How does a small helical protein grip a surface made largely of charged loops? The target here, a putative nucleotidase from Actinomycetes, presents arginines and aspartates alongside prolines and aromatic rings. Water already solvates charged groups well, so a binder must compensate for whatever water it displaces.

The target sequence: MLSIMTERAMAVFDVDGVVADVRHRLRHIANRPRNWPAFFAAAGRDPLLAEGADLVREYARDHELVWLTGRPERLRAVTERWFVERGLPAGRLLMRGDDDRRPARDFKAGRLERLAAQGTIAVVVDDDPDVVRRLKRDGYPVRLADWVPHAASLRAAQERDGRT

The starting design, a 72-residue minibinder: GYDGVVADMTIEQNRRGIAQTLWDIKDDQADFESEAAKGLTEEERAKFARDAVRNLRGLAALRRKLAKLLAQ

Structure prediction before any mutation:
């Protein structure tokens, strides 16, 4: 019997601020004009966040791992290579469409609705407080990833601007 | 700026950068209009003006880079 046929519950993880430390590249978008090409080009060099990696590995033992990220689709190859280089487990990788301008909370809520139609969501892990509040309101079992220090307001602003 | 930071910028990366800068211009304009309705200090107005000029210069730099890339 394949485990998919027993419908293992899904563990849904964000990438940025959960397993990927993006702080080294925030300088590219701190001022106008924002250097989006440089910001995204540096993503392959993101350090691993050990706290997030440990949590992902724990859940992946008994759950179907799903990555749900605000990173645009054009970063798919870089992100998949980064997972391999950092020793992270394989999973479905759900990304933001290149032209999707919705706030992260709305984009992620929409994708989670489609995932919930496919099976049970055991946990959603995200570092963005606005996303966490929205997903808790929608009834998902959400855990705030809080191991990246207080650059969260700048990171949240950068993620909203970056979806344009 | 842009020319010195991304080695080997592709045409696609450049076009995405242009689109993102155009969206930054639009978003900053909307922010300005919202804050102006509440009242702005001279310092706040000057900041919006400076950022607008910076975005326009960045857009022009990206468009010049694109022209060079297309000429290759």

Every structure and binding outcome below is predicted, not measured. Each trial alters the best design so far, called the reference, and is compared with it. Substitutions are always in the binder.

## Trial 1

What does R54→W do in helix 3?

Computed binding goes down sharply. The binder's arginine rests against target R32, whereas the tryptophan variant has no reliable placement on the target. A broad, rigid ring may be too bulky here.

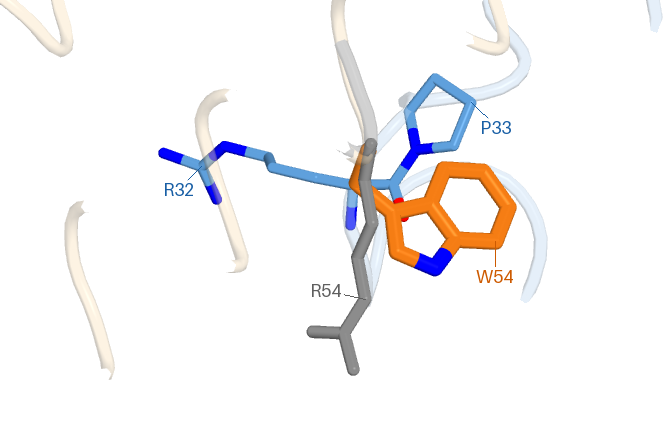
R54→W overlaid on the reference pose, with the old side chain gray, the new one orange and target R32 and P33 blue. Dashes in these pictures mark polar contacts in a single prediction; the description keeps to bonds found in a majority of the models.

## Trial 2

How does M9→R + D24→F fare?

It is strongly disfavored by the calculation. In the reference, binder loop residue M9 lies against target P37, and binder D24 in helix 2 hydrogen-bonds to target W36. The variant yields no dependable complex. Charging a nonpolar contact or removing a hydrogen-bond acceptor could each be responsible.

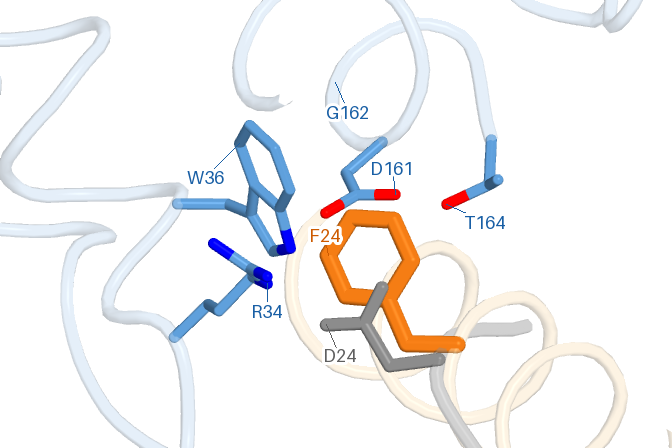
D24→F overlaid on the reference pose, near target R34, W36 and D161.

## Trial 3

What comes of Q20→F + N55→Y?

Computed binding falls steeply. Binder Q20 in helix 2 originally touches target W36, and binder N55 in helix 3 touches target R32. With both amides replaced by rings, the binding mode is uncertain, and neither substitution can be singled out.

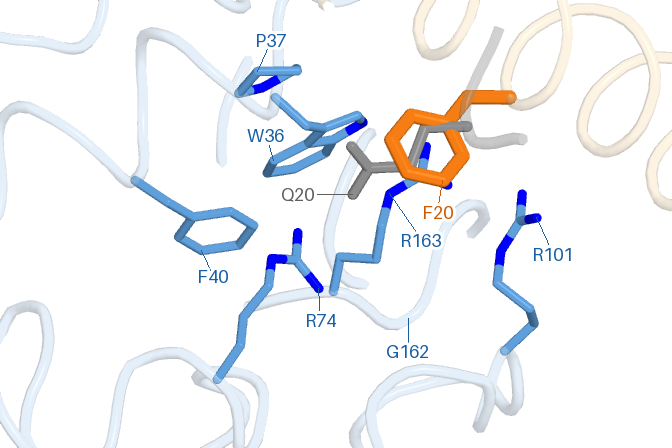
Q20→F among target W36, P37, F40 and R74.

## Trial 4

Does R16→K matter in helix 2?

Yes, the calculation strongly disfavors it. Binder R16 forms salt bridges with target D98 and D99 while lying against the like-charged target R74. Lysine gives no trustworthy pose, so keeping the positive charge is not enough to preserve this arrangement.

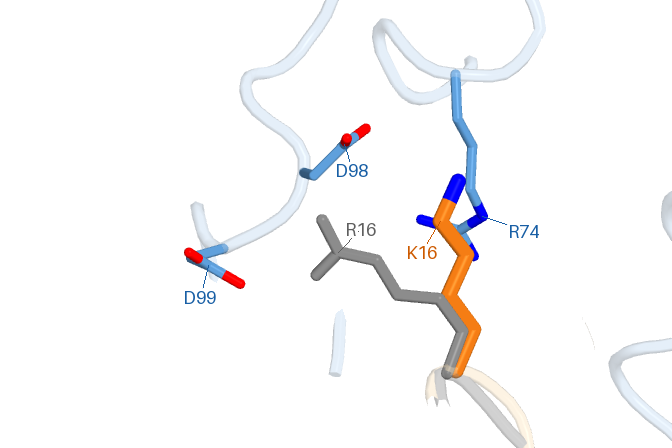
R16→K overlaid on the reference pose, beside target R74, D98 and D99.

## Trial 5

What about R16→Q + D28→E?

Computed binding goes down. Glutamine cannot form the salt bridges to target D98 and D99, and glutamate lengthens the helix 2 acid that pairs with target R32. Either could matter, but the variant's placement is too uncertain to tell.

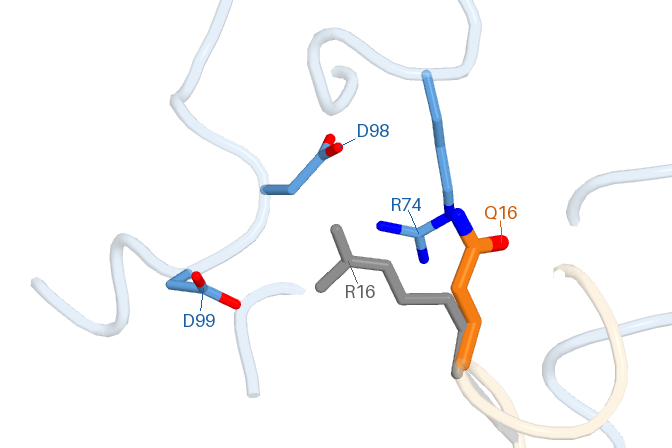
R16→Q overlaid on the reference pose, near target R74, D98 and D99.

## Trial 6

Where does Y2→W + R16→P lead?

The pair is heavily disfavored by the calculation. Binder loop residue Y2 lies along target P33, R34, N35 and P37, hydrogen-bonding to the backbone of R34. No reliable complex emerges for the variant. Proline removes the salt bridges at binder position 16 and may also distort helix 2.

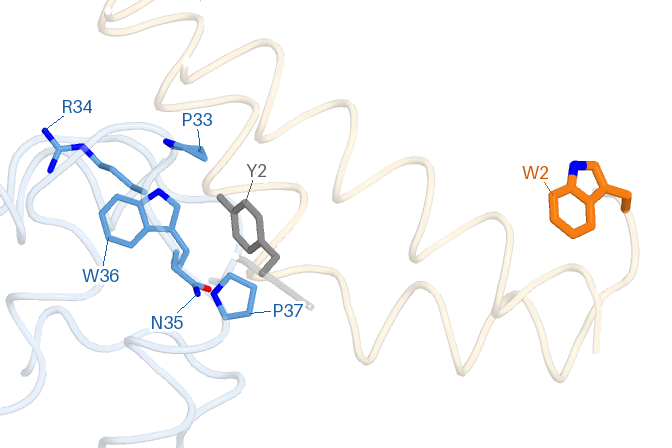
Y2→W overlaid on the reference pose, along target P33 through P37.

## Trial 7

What happens with R54→S + N55→G?

Computed binding drops a long way. Both original side chains lean on target R32, and the variant cannot be placed with confidence. Lost packing is a plausible cause, as is a less stable helix 3, since serine and glycine are poor helix formers.

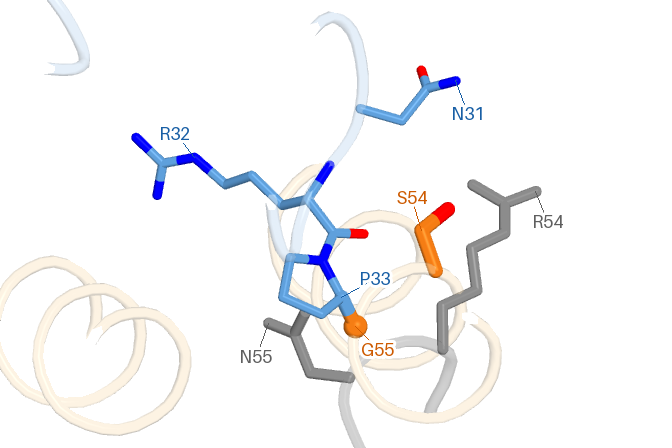
R54→S + N55→G beside target N31, R32 and P33.

## Trial 8

What is the effect of G58→F in helix 3?

Computed binding goes up sharply, and this variant becomes the reference. Glycine only grazes target P33, while phenylalanine settles against target P33 and N35. The ring probably covers surface that glycine leaves open, and proline is a good partner for an aromatic face. The gain comes even though binder Y2 loses its contacts with target R34 and N35, including the hydrogen bond.

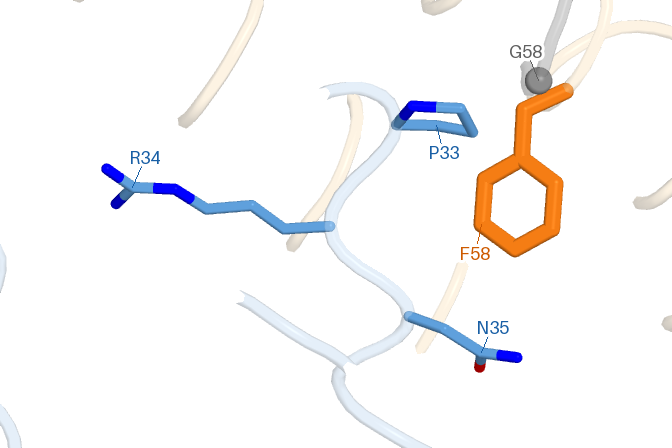
G58→F beside target P33, R34 and N35.

## Trial 9

How does A19→K + R54→A compare?

It is favored by the calculation, and both substitutions carry forward. Binder A19 in helix 2 has no lasting target contact, but lysine reaches a salt bridge with target D99. Binder A54 still touches target R32, without setting one positive charge against another. Either change, or both, may supply the gain.

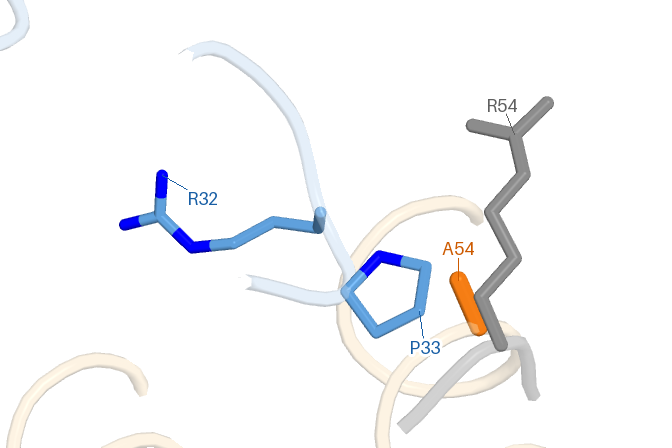
R54→A next to target R32 and P33.

## Trial 10

What follows from D28→A + N55→T?

Computed binding declines. Binder A28 touches target R32 but loses the salt bridge, and binder T55, like the asparagine, only brushes that target loop. Target R32 gains bonds to binder D24 and D31 and loses contact with binder A54. The new arrangement apparently does not make up for the old one.

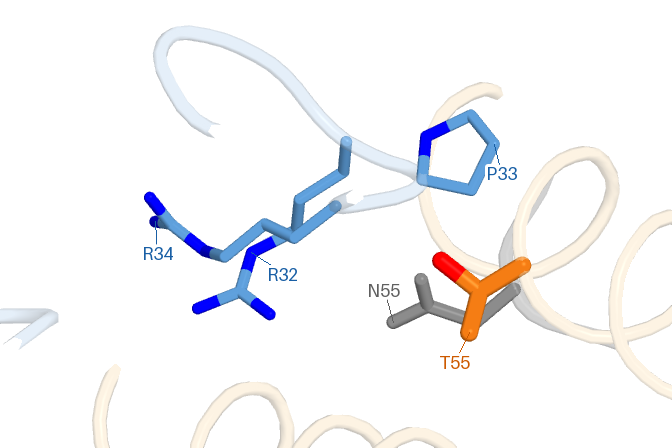
N55→T near target R32, P33 and R34.

## Trial 11

Does S34→R in helix 2 make a difference?

Computed binding is essentially unchanged, and the reference stays. Neither serine nor arginine keeps a contact with the target, which probably explains the tolerance.

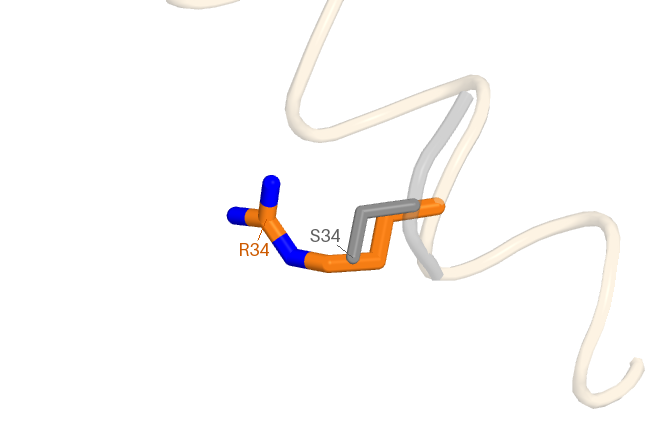
S34→R, with no target residue close enough to draw.

## Trial 12

What does W23→Q + N55→Y bring?

The calculation strongly disfavors it. Binder Q23 in helix 2 still touches target R101, and binder Y55 lies against target R32 and P33, hydrogen-bonding to the former. However, binder A54 leaves target R32, and binder R16 loses its hydrogen bond to the backbone of target D98. Those losses may contribute, as may removing tryptophan's broad face from an arginine.

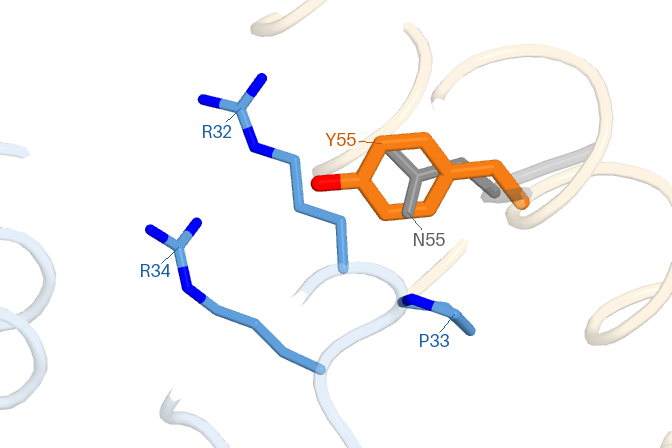
N55→Y beside target R32, P33 and R34.

## Trial 13

How does N55→K fare alone?

Computed binding goes down steeply. Binder N55 only skims target R32, P33 and R34, yet the lysine variant has no dependable pose. Repulsion from the arginines is possible, but uncharged replacements also appear in disfavored pairs, so size or local shape may matter too.

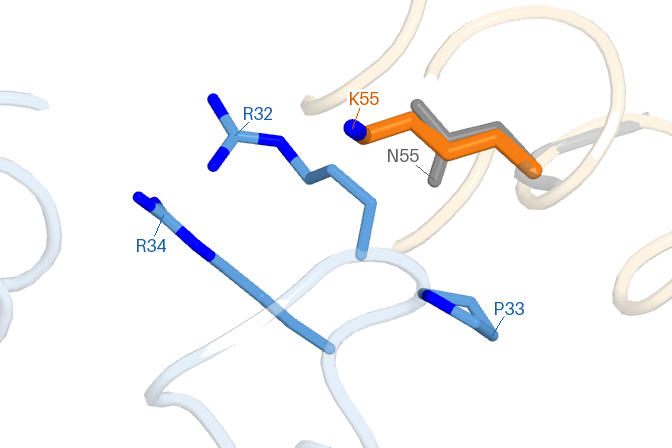
N55→K overlaid on the reference pose, near target R32, P33 and R34.

## Trial 14

What is the result of W23→L + A54→G?

It is heavily disfavored by the calculation. In the reference, binder W23 meets target R101 and binder A54 meets target R32. Shrinking both leaves no credible complex, perhaps through lost packing or a looser helix 3.

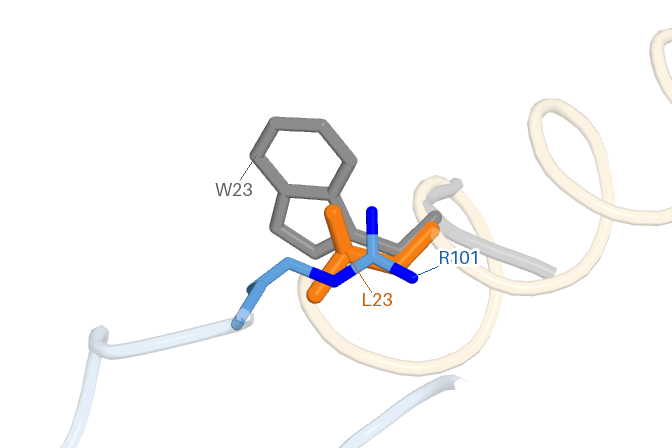
W23→L overlaid on the reference pose, beside target R101.

## Trial 15

What does R16→K do in the current reference?

Computed binding goes down, though less than in trial 4. Lysine remains against target R74 and pairs with target D98, but gives up arginine's salt bridge to target D99 and hydrogen bond to the D98 backbone. It may retain the repulsion from R74 with less to offset it.

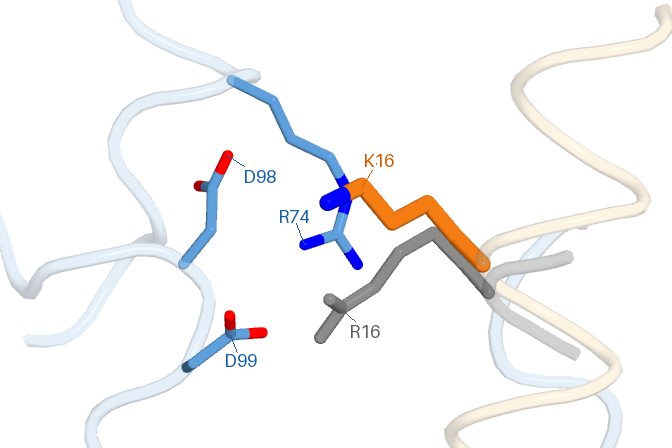
R16→K among target R74, D98 and D99.

## Trial 16

Where does Y2→W + D31→A stand?

Computed binding holds about level, and neither substitution is kept. Tryptophan rests on target P33 just as tyrosine does. Alanine removes a salt bridge from helix 2 to target R160, which seems dispensable unless the two changes offset each other.

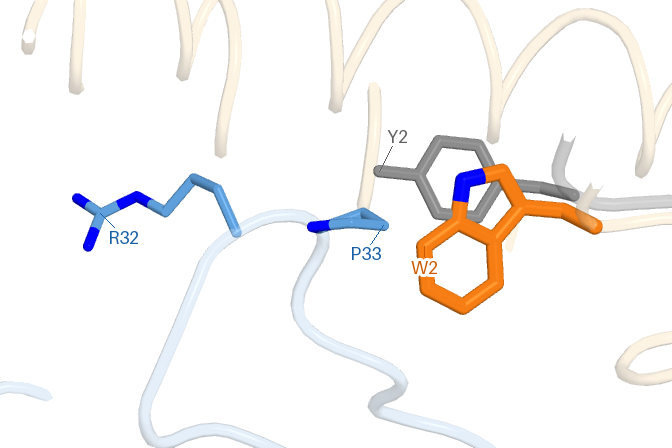
Y2→W near target R32 and P33.

## Trial 17

How does the calculation treat Q20→Y + K26→E?

It shows no clear preference, so the reference stands. Binder Y20 keeps glutamine's contact with target W36, adds target F40 and R163, and hydrogen-bonds to target R74. Binder E26 pairs with target R101, where lysine has no steady contact. Meanwhile, binder R16 loses its bonds to target D98 and D99, which may cancel the gains.

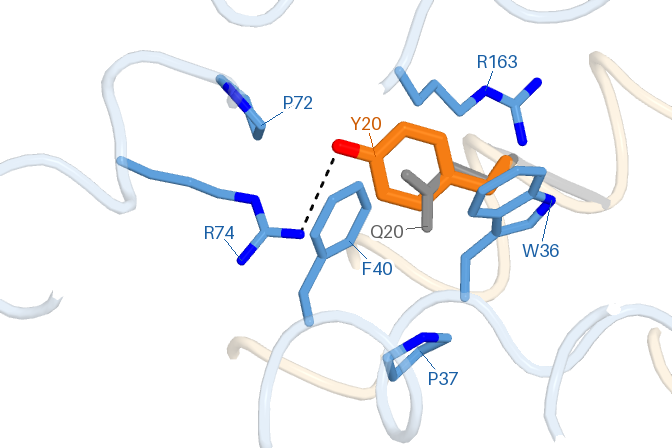
Q20→Y among target W36, F40, R74 and R163.

## Trial 18

What happens with R16→V + S34→R?

Computed binding goes up, and the pair enters the reference. Valine gives up the bonds to target D98 and D99 but still touches target R74, now without a like charge. Binder Q13 gains contact with target P37, binder W23 with target D99, and binder D27 pairs with target R163.

Binder R34 has no lasting contact and is neutral alone in trial 11, so valine probably accounts for the gain. Charge removal may not be the whole reason, since the glutamine and proline variants are disfavored, albeit in pairs and on the starting design.

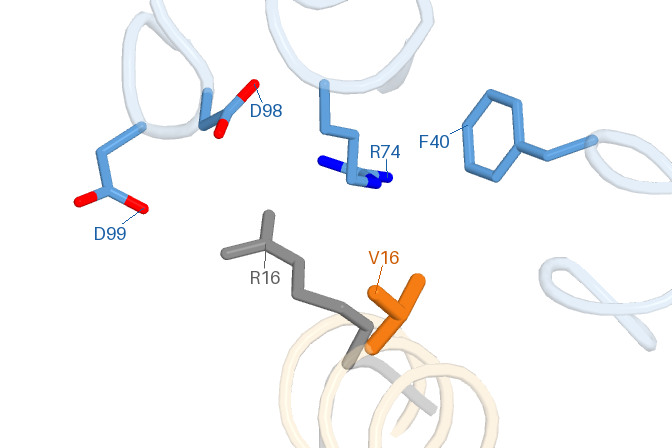
R16→V near target F40, R74, D98 and D99.

## Trial 19

What comes of W23→Y + F58→N?

Computed binding falls sharply. Binder Y23 keeps target R101 but trades target D99 for R163, and binder N58 keeps target P33 but loses N35. Binder Q13 also leaves target P37, and binder D24 comes near the like-charged target D161. Reduced aromatic surface is a likely cause, though the two substitutions cannot be separated.

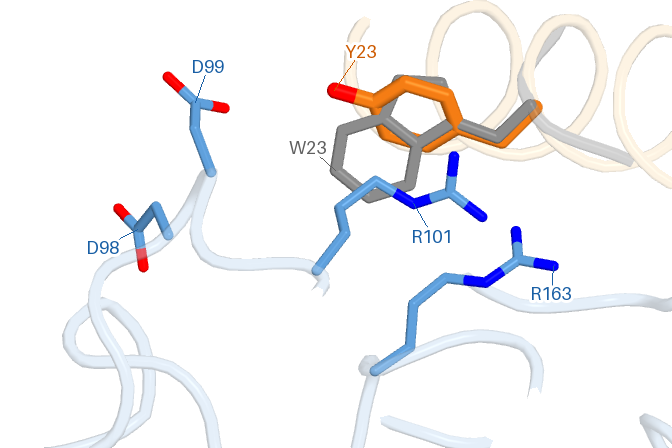
W23→Y beside target D98, D99, R101 and R163.

## What does this target want from a binder?

The best design is that of trial 18. It carries R16→V + A19→K + S34→R + R54→A + G58→F, has a confidently predicted interface, and is strongly favored over the start by the calculation.

Its sequence: GYDGVVADMTIEQNRVGIKQTLWDIKDDQADFEREAAKGLTEEERAKFARDAVANLRFLAALRRKLAKLLAQ

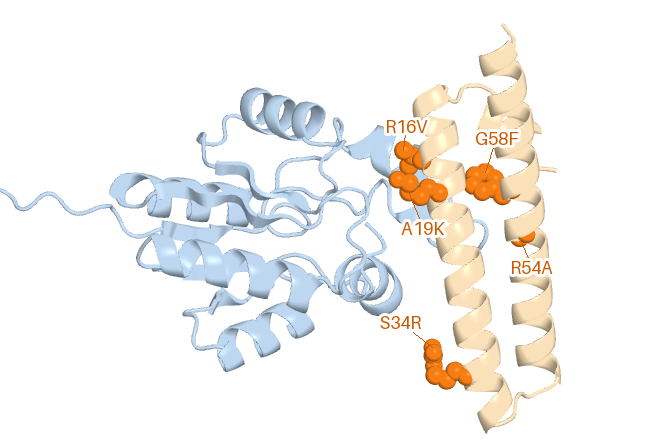
The final complex, with the target pale blue, the binder pale orange and side chains that differ from the start as orange spheres.

The predictions most clearly favor phenylalanine at binder position 58, covering target P33 and N35. They also favor compact nonpolar side chains against the target's arginines, with binder V16 on R74 and binder A54 on R32, although A54 is only introduced together with K19. Binder W23, against target D99 and R101, appears worth keeping: every variant replacing it is strongly disfavored, though each has a second substitution.

Around these contacts, the favored design matches charges. Binder K19 pairs with target D99, while binder D24, D27 and D28 engage the target's R163, R101 and R32. Binder Q20 and D24 meet target W36, binder M9 and Q13 meet target P37, and binder Y2 and D51 rest on target P33 and R32 respectively.

The predictions disfavor tryptophan at binder position 54, lysine at 16 or 55, and the pairs that put glycine or proline into a helix. They support leaving binder N55 alone despite its faint contacts. Added contacts do not necessarily raise computed binding when others are lost in exchange.